Designing a minibinder against an HxlR-type helix-turn-helix protein

The surface we are covering today is part helix, part strand and part loop. It belongs to an HTH hxlR-type domain-containing protein from the Terrabacteria group, and it offers a largely nonpolar patch with several arginines around it. Our binder is a helical protein of 71 residues.

Here is the target, possibly one domain of a longer protein: MTLRRDQPTDDPASPPAPSALGAALDRVGDRWSLLLVEALLDGPRRFGELGEAVTGIAPNILADRLRRLERGGIVVATPYTRRPPRMEYALTADGRELAGALHLLADWGVGRGGTGEALRHEACGTPLEARWHCPTCGRLVDEGEPDGLTRL

And here is the starting binder: EEKEKKLKEALDILKAYFYMQYPEYPGPKSFEEFLENLRNSGFSAEDIDELIEDYPKYKEFFEYFKEKFEQ

Backbone model:
Amino acid sequence: MTLRRDQPTDDPASPPAPSALGAALDRVGDRWSLLLVEALLDGPRRFGELGEAVTGIAPNILADRLRRLERGGIVVATPYTRRPPRMEYALTADGRELAGALHLLADWGVGRGGTGEALRHEACGTPLEARWHCPTCGRLVDEGEPDGLTRL
Amino acid sequence: EEKEKKLKEALDILKAYFYMQYPEYPGPKSFEEFLENLRNSGFSAEDIDELIEDYPKYKEFFEYFKEKFEQ
């Protein structure tokens, strides 16, 4: 007996699982969340420092987004003084893993109305390029080559 | 007026900062209820000093709030 393929994944009663990019966007996929993570890449910041660094953020949005980033494990509040304890916000290890993605997005933005500089190698000053490397094959893999990258 | 706008902006900053630390307190119905929430919590004048340090353009308004808080 051969079953014809119905499309059960199109059933409206069965919500689809998010894509990998979709899952990332669920956590950090808004302007303020990404700008806050960017502001924290160089180290911890106080609430007010973040408010000044992320130009235009309203205070209630700042508080809301920081709370969401904390709940999502991206940001943590830590004391930077002992008596009285004053809190500052820092990226967790999970949060710091976003650095590469943010640098690539910022680099893309430079040519499209954004200010700033391309990411550079500090030792020699050369603008960096993002390349895929296969550790098993020991070589670079071009995005467009045959059998290069798996499709998303 | 311009001074009233900046006072409100400073108050919005102070409220956001307070309620991020103490979300269990109810939204205040008045400035005096807000001050009472500050006094009943672990919030301190040094928290306001932090805001003065980070928001110098609102310094006179945060100093006013600190004065009222300490009364």

Nothing has been tested in an assay, so every structure and every effect on binding is a model's prediction.

At the start, the binder's first helix lays I13 and A16 on target P59, and Y17 on target F47. Binder M20 sits among the target's F47, A63, L66 and Y89, while Y19 makes a backbone hydrogen bond with target R67. The binder's third helix turns acidic residues toward the target's R46, P84 and R86. Each trial modifies the best design so far, the incumbent, and its substitutions carry forward only if it ranks higher. Substitutions always refer to the binder.

Trial 1 is P23A, and the predicted effect is negative. This loop proline only grazes target R67, yet with alanine the model cannot place the binder reliably. Proline restricts the backbone, so it may help shape the loop after the first helix.

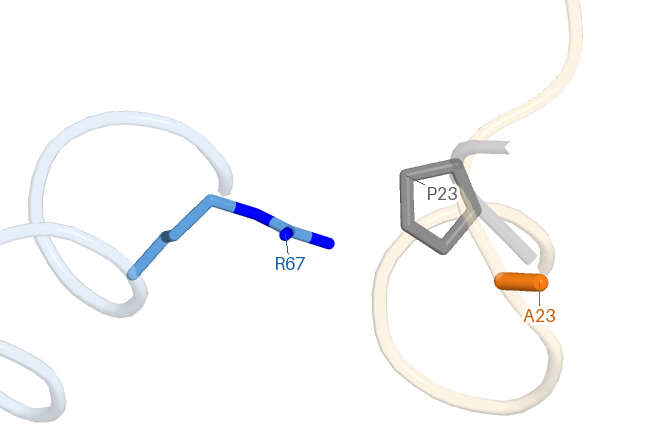
P23A near target R67, with the old side chain in gray, the new one in orange and target residues in blue. Only one of the repeated predictions is pictured each time, with dashes for its possible hydrogen bonds; some don't hold up in repeat predictions, and the text doesn't count them.

In trial 2, Y58K, predicted affinity decreases sharply. The loop tyrosine has no lasting contact with the target, but the lysine variant has no dependable docked position. Contacts do not explain this; perhaps the ring supports the binder's own fold.

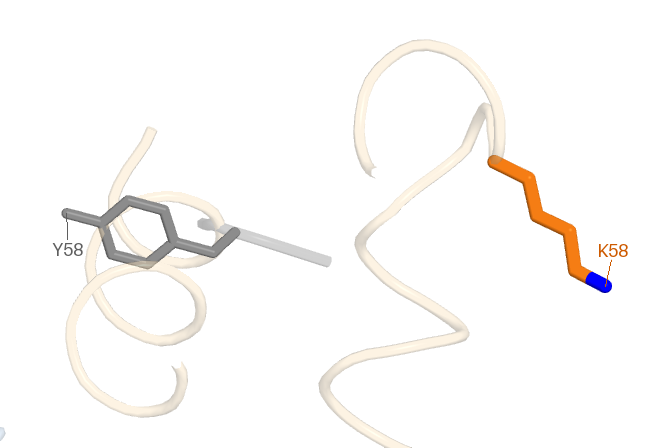
Y58K laid onto the earlier design's pose, with no target residue close enough to draw.

Trial 3, E46V, leaves the ranking about where it is. Glutamate in the third helix rests against target P84, and valine does too. Lying against a proline ring takes no charge, which may be why the acid is dispensable. We keep the starting design.

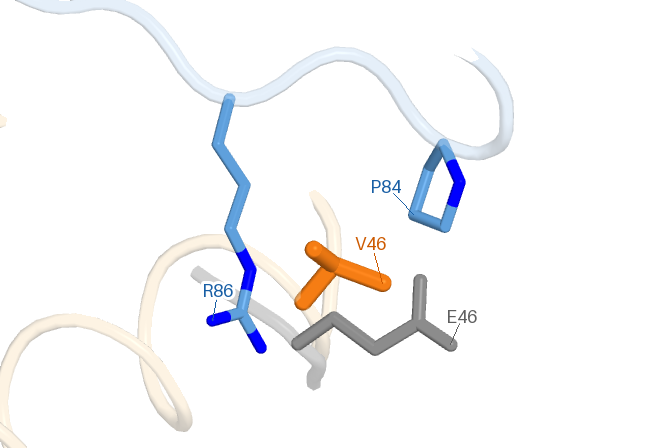
E46V beside target P84 and R86.

Trial 4 tries Y17M+E50D, which is expected to hurt badly. In the incumbent, binder Y17 lies on target F47, and binder E50 reaches target R46 and R86. Methionine gives up the aromatic ring, aspartate shortens the acid's reach, and the docking becomes uncertain. Either substitution could be responsible.

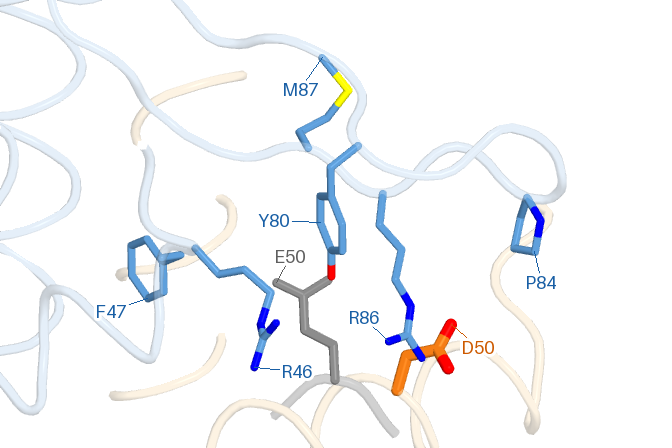
E50D laid onto the earlier design's pose, near target R46, Y80 and R86.

With E46D+E50D, trial 5 ranks lower. Binder E46 and E50 start out against the target's P84, R46 and R86; once both are shortened, no convincing complex emerges. The charges are unchanged, so length may matter, or aspartate's weaker preference for a helix. We cannot separate the two positions.

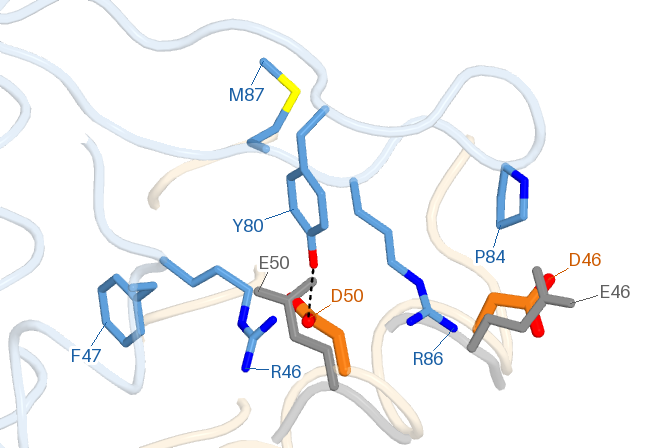
E46D+E50D with target residues including R46, P84 and R86.

For trial 6, P23A+D49S, predicted affinity decreases. Binder P23 brushes target R67, binder D49 in the third helix brushes target R86, and the variant's placement is unreliable. P23A already does this alone, so we learn little about the serine.

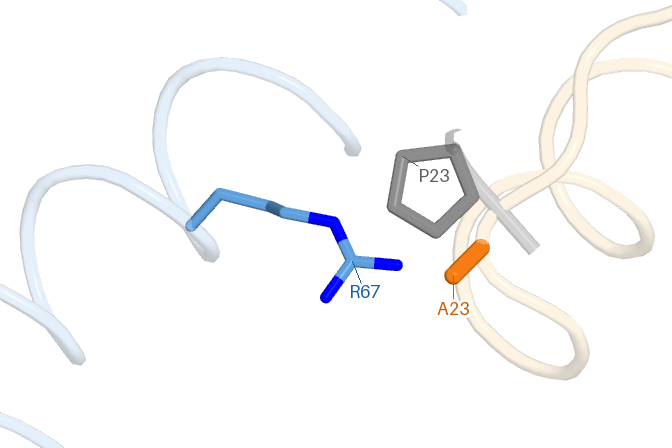
P23A next to target R67.

Trial 7 is Y55F, and it is expected to hurt. This loop tyrosine lies against target G48 and E52. Phenylalanine removes only the hydroxyl, yet the model no longer settles on a binding arrangement. The polar tip may suit this spot, though no hydrogen bond to the target explains it.

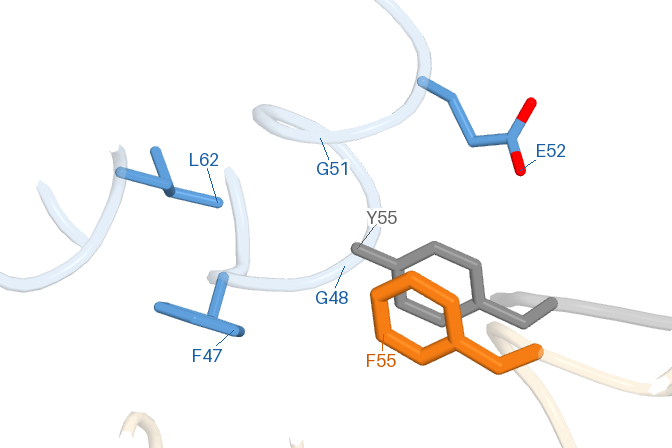
Y55F with target residues including G48 and E52.

In trial 8 we have A16F+M20Y, with a strongly negative predicted effect. Binder A16 fits against target P59, and the flexible M20 nestles among target F47, A63, L66 and Y89. With rings at both positions, there is no trustworthy docking. Crowding is a reasonable guess, at either site or both.

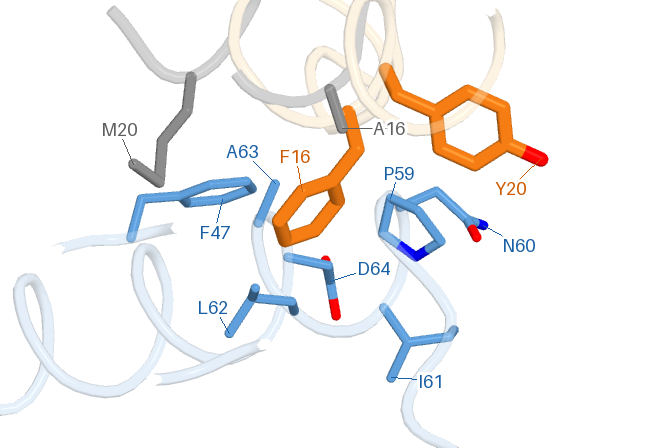
A16F+M20Y laid onto the earlier design's pose, near target F47, P59 and A63.

Trial 9, P28A, ranks higher. Neither proline nor alanine at this loop position keeps contact with the target, but elsewhere binder Q21 now rests on target M87. The effect looks indirect: a less constrained loop may let the first helix settle differently. P28A is carried forward in the new incumbent.

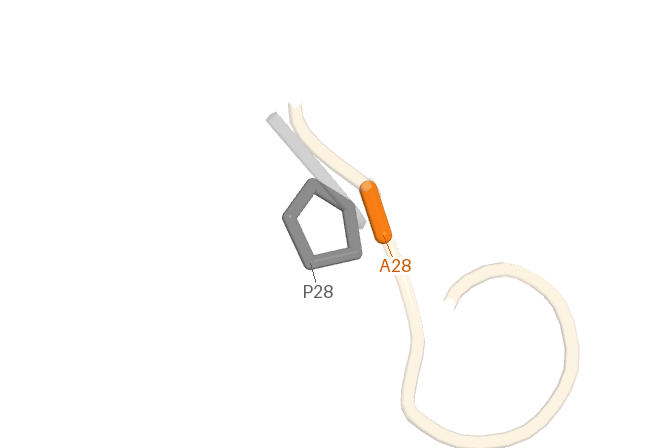
P28A, with no target residue near enough to draw.

Trial 10 brings Y22Q+E53K, and predicted affinity decreases steeply. Binder Y22, in a loop, has no persistent target contact. Binder E53, paired with target R86 at the start, forms a salt bridge with target R46 in this incumbent. The variant cannot be placed with confidence. Lysine facing arginine could be repulsive, but losing the tyrosine could also disturb the binder's fold.

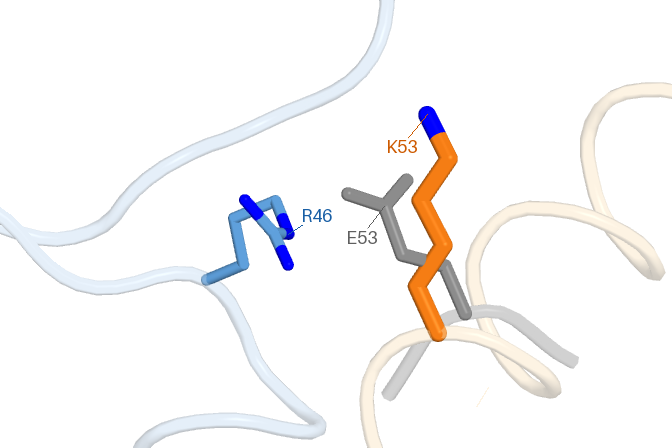
E53K beside target R46.

For trial 11, K3E+D47H, the predicted effect is strongly positive. Position 3, early in the first helix, stays clear of the target before and after. In the third helix, D47 only skims target P84 and R86, whereas histidine lies against both and hydrogen-bonds to the backbone of target P85. Binder E46 also gains contact with target R86, and binder E50 with target Y80.

Histidine offers a flat ring for packing and a nitrogen that can donate a hydrogen bond, which a charged aspartate cannot. That makes it the likelier contributor, although the two substitutions are not tested separately. Both join P28A in the incumbent.

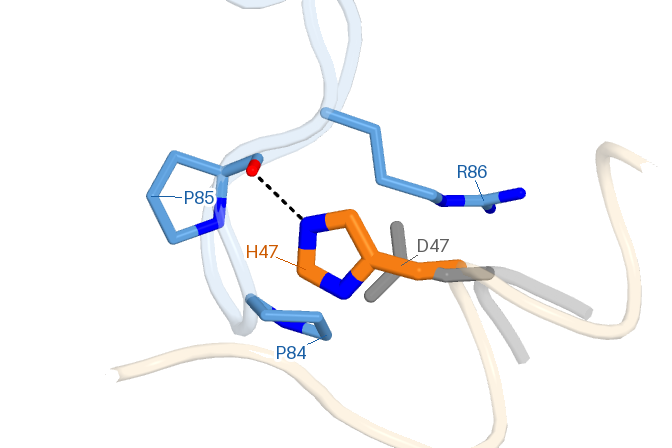
D47H beside target P84, P85 and R86.

Trial 12, K15Y+H47E, ranks far lower. Position 15 in the first helix makes no stable target contact with either side chain. Glutamate at 47 still touches target P84 but loses the packing on R86 and the bond to P85. Binder E46 lets go of target R86, and binder E50 no longer packs on target Y80, although binder E53 gains a salt bridge with R86. The pattern suggests that an acid cannot do the histidine's job, even near an arginine, but K15Y may contribute too.

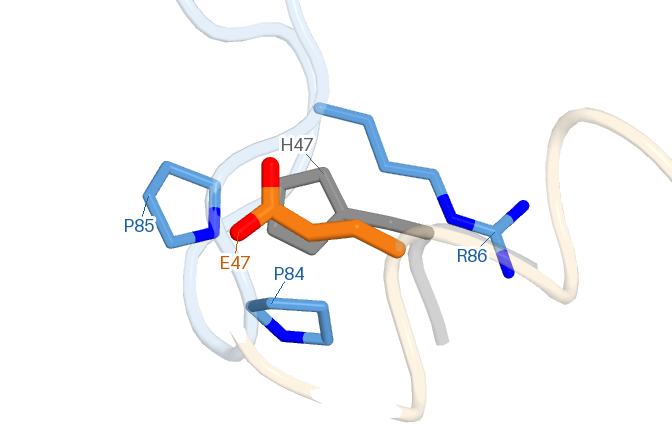
H47E with target P84, P85 and R86.

Trial 13 is Y17W+E50A, and predicted affinity decreases greatly. By now binder E50 packs against target R46 and Y80, hydrogen-bonds to Y80 and forms a salt bridge with R86. Alanine can make neither polar interaction, while tryptophan enlarges the binder ring that meets target F47. No reliable complex results, and the blame could lie with either.

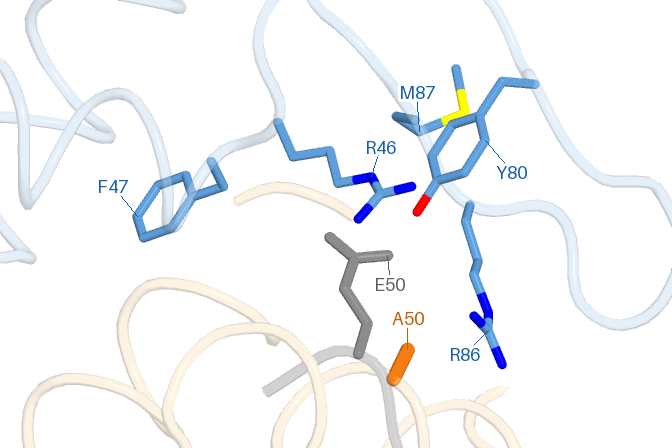
E50A among target residues including R46, Y80 and R86.

In trial 14, A16W+E50W is expected to hurt severely. One tryptophan replaces the small binder side chain against target P59, and the other replaces the acid that links target Y80 and R86. The docking is again uncertain. Excess bulk and lost charge are both plausible causes, and this pair cannot distinguish them.

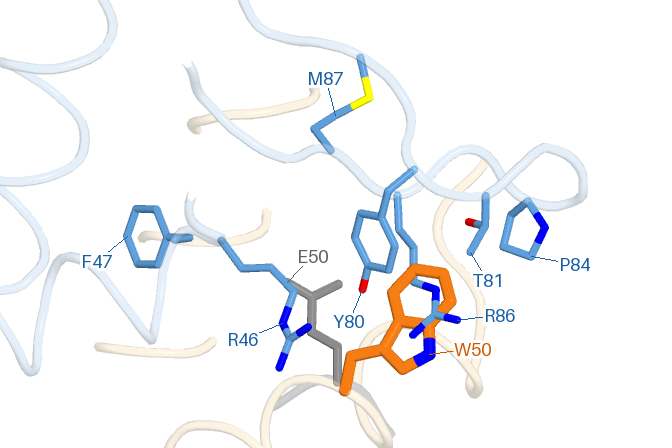
E50W laid onto the earlier design's pose, near target R46, Y80 and R86.

Trial 15, E53Q, has an essentially neutral predicted effect. The salt bridge to target R46 dwindles to a glancing contact. Binder M20 and E46 also lose backbone hydrogen bonds to target R67 and R86, respectively, and binder P23 comes off R67. Apparently these interactions are not decisive here. The incumbent stays.

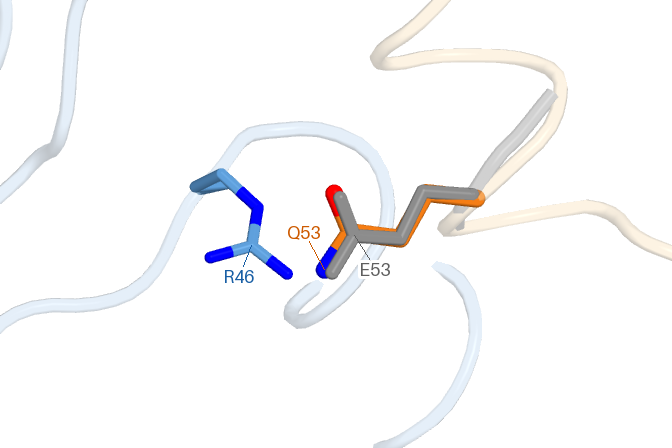
E53Q next to target R46.

With H47N+Y55F in trial 16, predicted affinity decreases markedly. Asparagine only grazes target P85, giving up the histidine's packing and hydrogen bond, while phenylalanine keeps the tyrosine's contact with target G48. Binder E50 gains a salt bridge to target R46 but loses its hold on Y80, and binder M20 loses its backbone bond to target R67. An amide seems a poor stand-in for the ring, but remember that Y55F ranks lower by itself in the starting design.

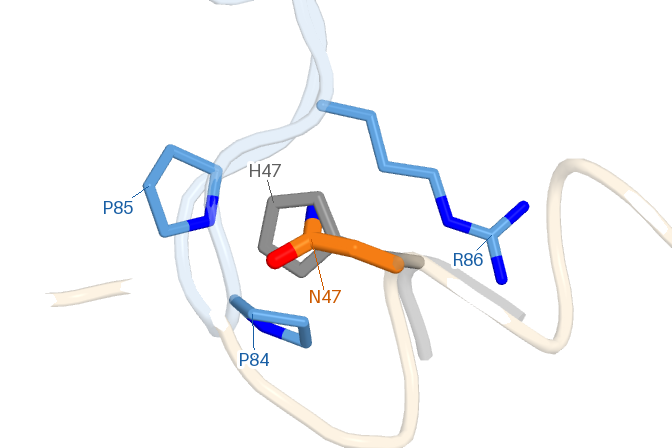
H47N beside target P84, P85 and R86.

Trial 17, Q21N+E46A, ranks about level with the incumbent and is not kept. The shorter asparagine in the first helix only just reaches target M87, where glutamine rests against it. Alanine at 46 preserves the packing on target P84 and R86 and the backbone hydrogen bond to R86. As with valine, position 46 appears not to need its charge.

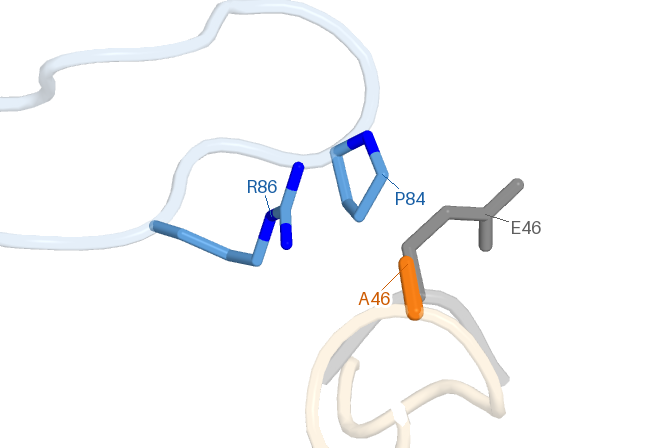
E46A with target P84 and R86.

Trial 18 is E53D, and predicted affinity is roughly unchanged. The shorter acid loses the salt bridge to target R46 and finds no other stable partner. Together with E53Q, this suggests that the bridge adds little. The incumbent stands.

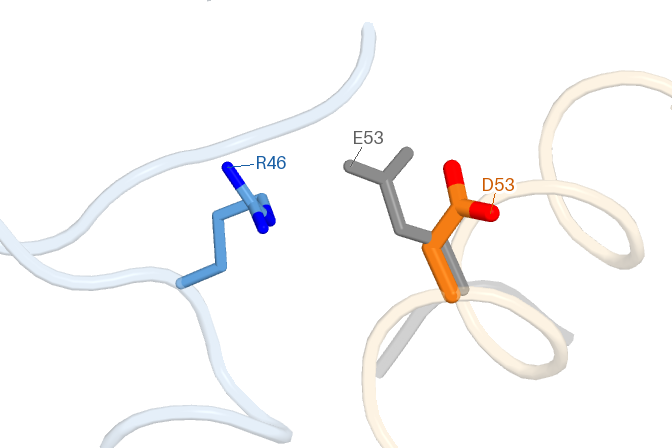
E53D near target R46.

The best design overall is therefore the one from trial 11, carrying K3E+P28A+D47H. It ranks far higher than the start, and its interface is predicted with confidence.

Its sequence is: EEEEKKLKEALDILKAYFYMQYPEYPGAKSFEEFLENLRNSGFSAEHIDELIEDYPKYKEFFEYFKEKFEQ

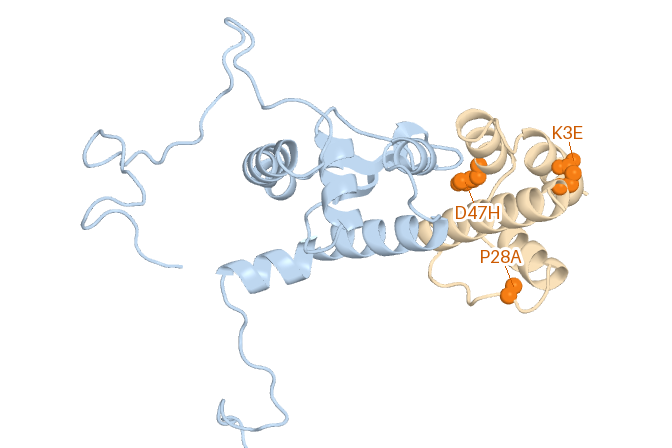
The whole final complex, with the target in pale blue, the binder in pale orange and side chains that differ from the start as orange spheres.

So what does this target want from a binder? On the first helix, the predictions favor nonpolar packing: I13 and a small A16 against target P59, Y17 against target F47, and a flexible M20 among target F47, A63, L66 and Y89. Variants with larger rings at 16, 17 or 20 all rank far lower, though each carries a second substitution.

On the third helix, the predictions favor histidine at 47, packing on target P84 and R86 and bonding to the backbone of P85, and a full-length glutamate at 50, reaching target Y80 and R86. That evidence also comes from paired substitutions. Binder D54 pairs with target R46 but lies near the like charge of target E49, and it remains untested. Position 46 tolerates valine or alanine, and 53 tolerates glutamine or aspartate, though lysine there is suspect.

In the binder's loops, the predictions favor alanine over proline at 28, and keeping P23, Y55 and Y58. Avoid assuming that a residue is free to change because it hardly touches the target, or that every salt bridge increases predicted affinity.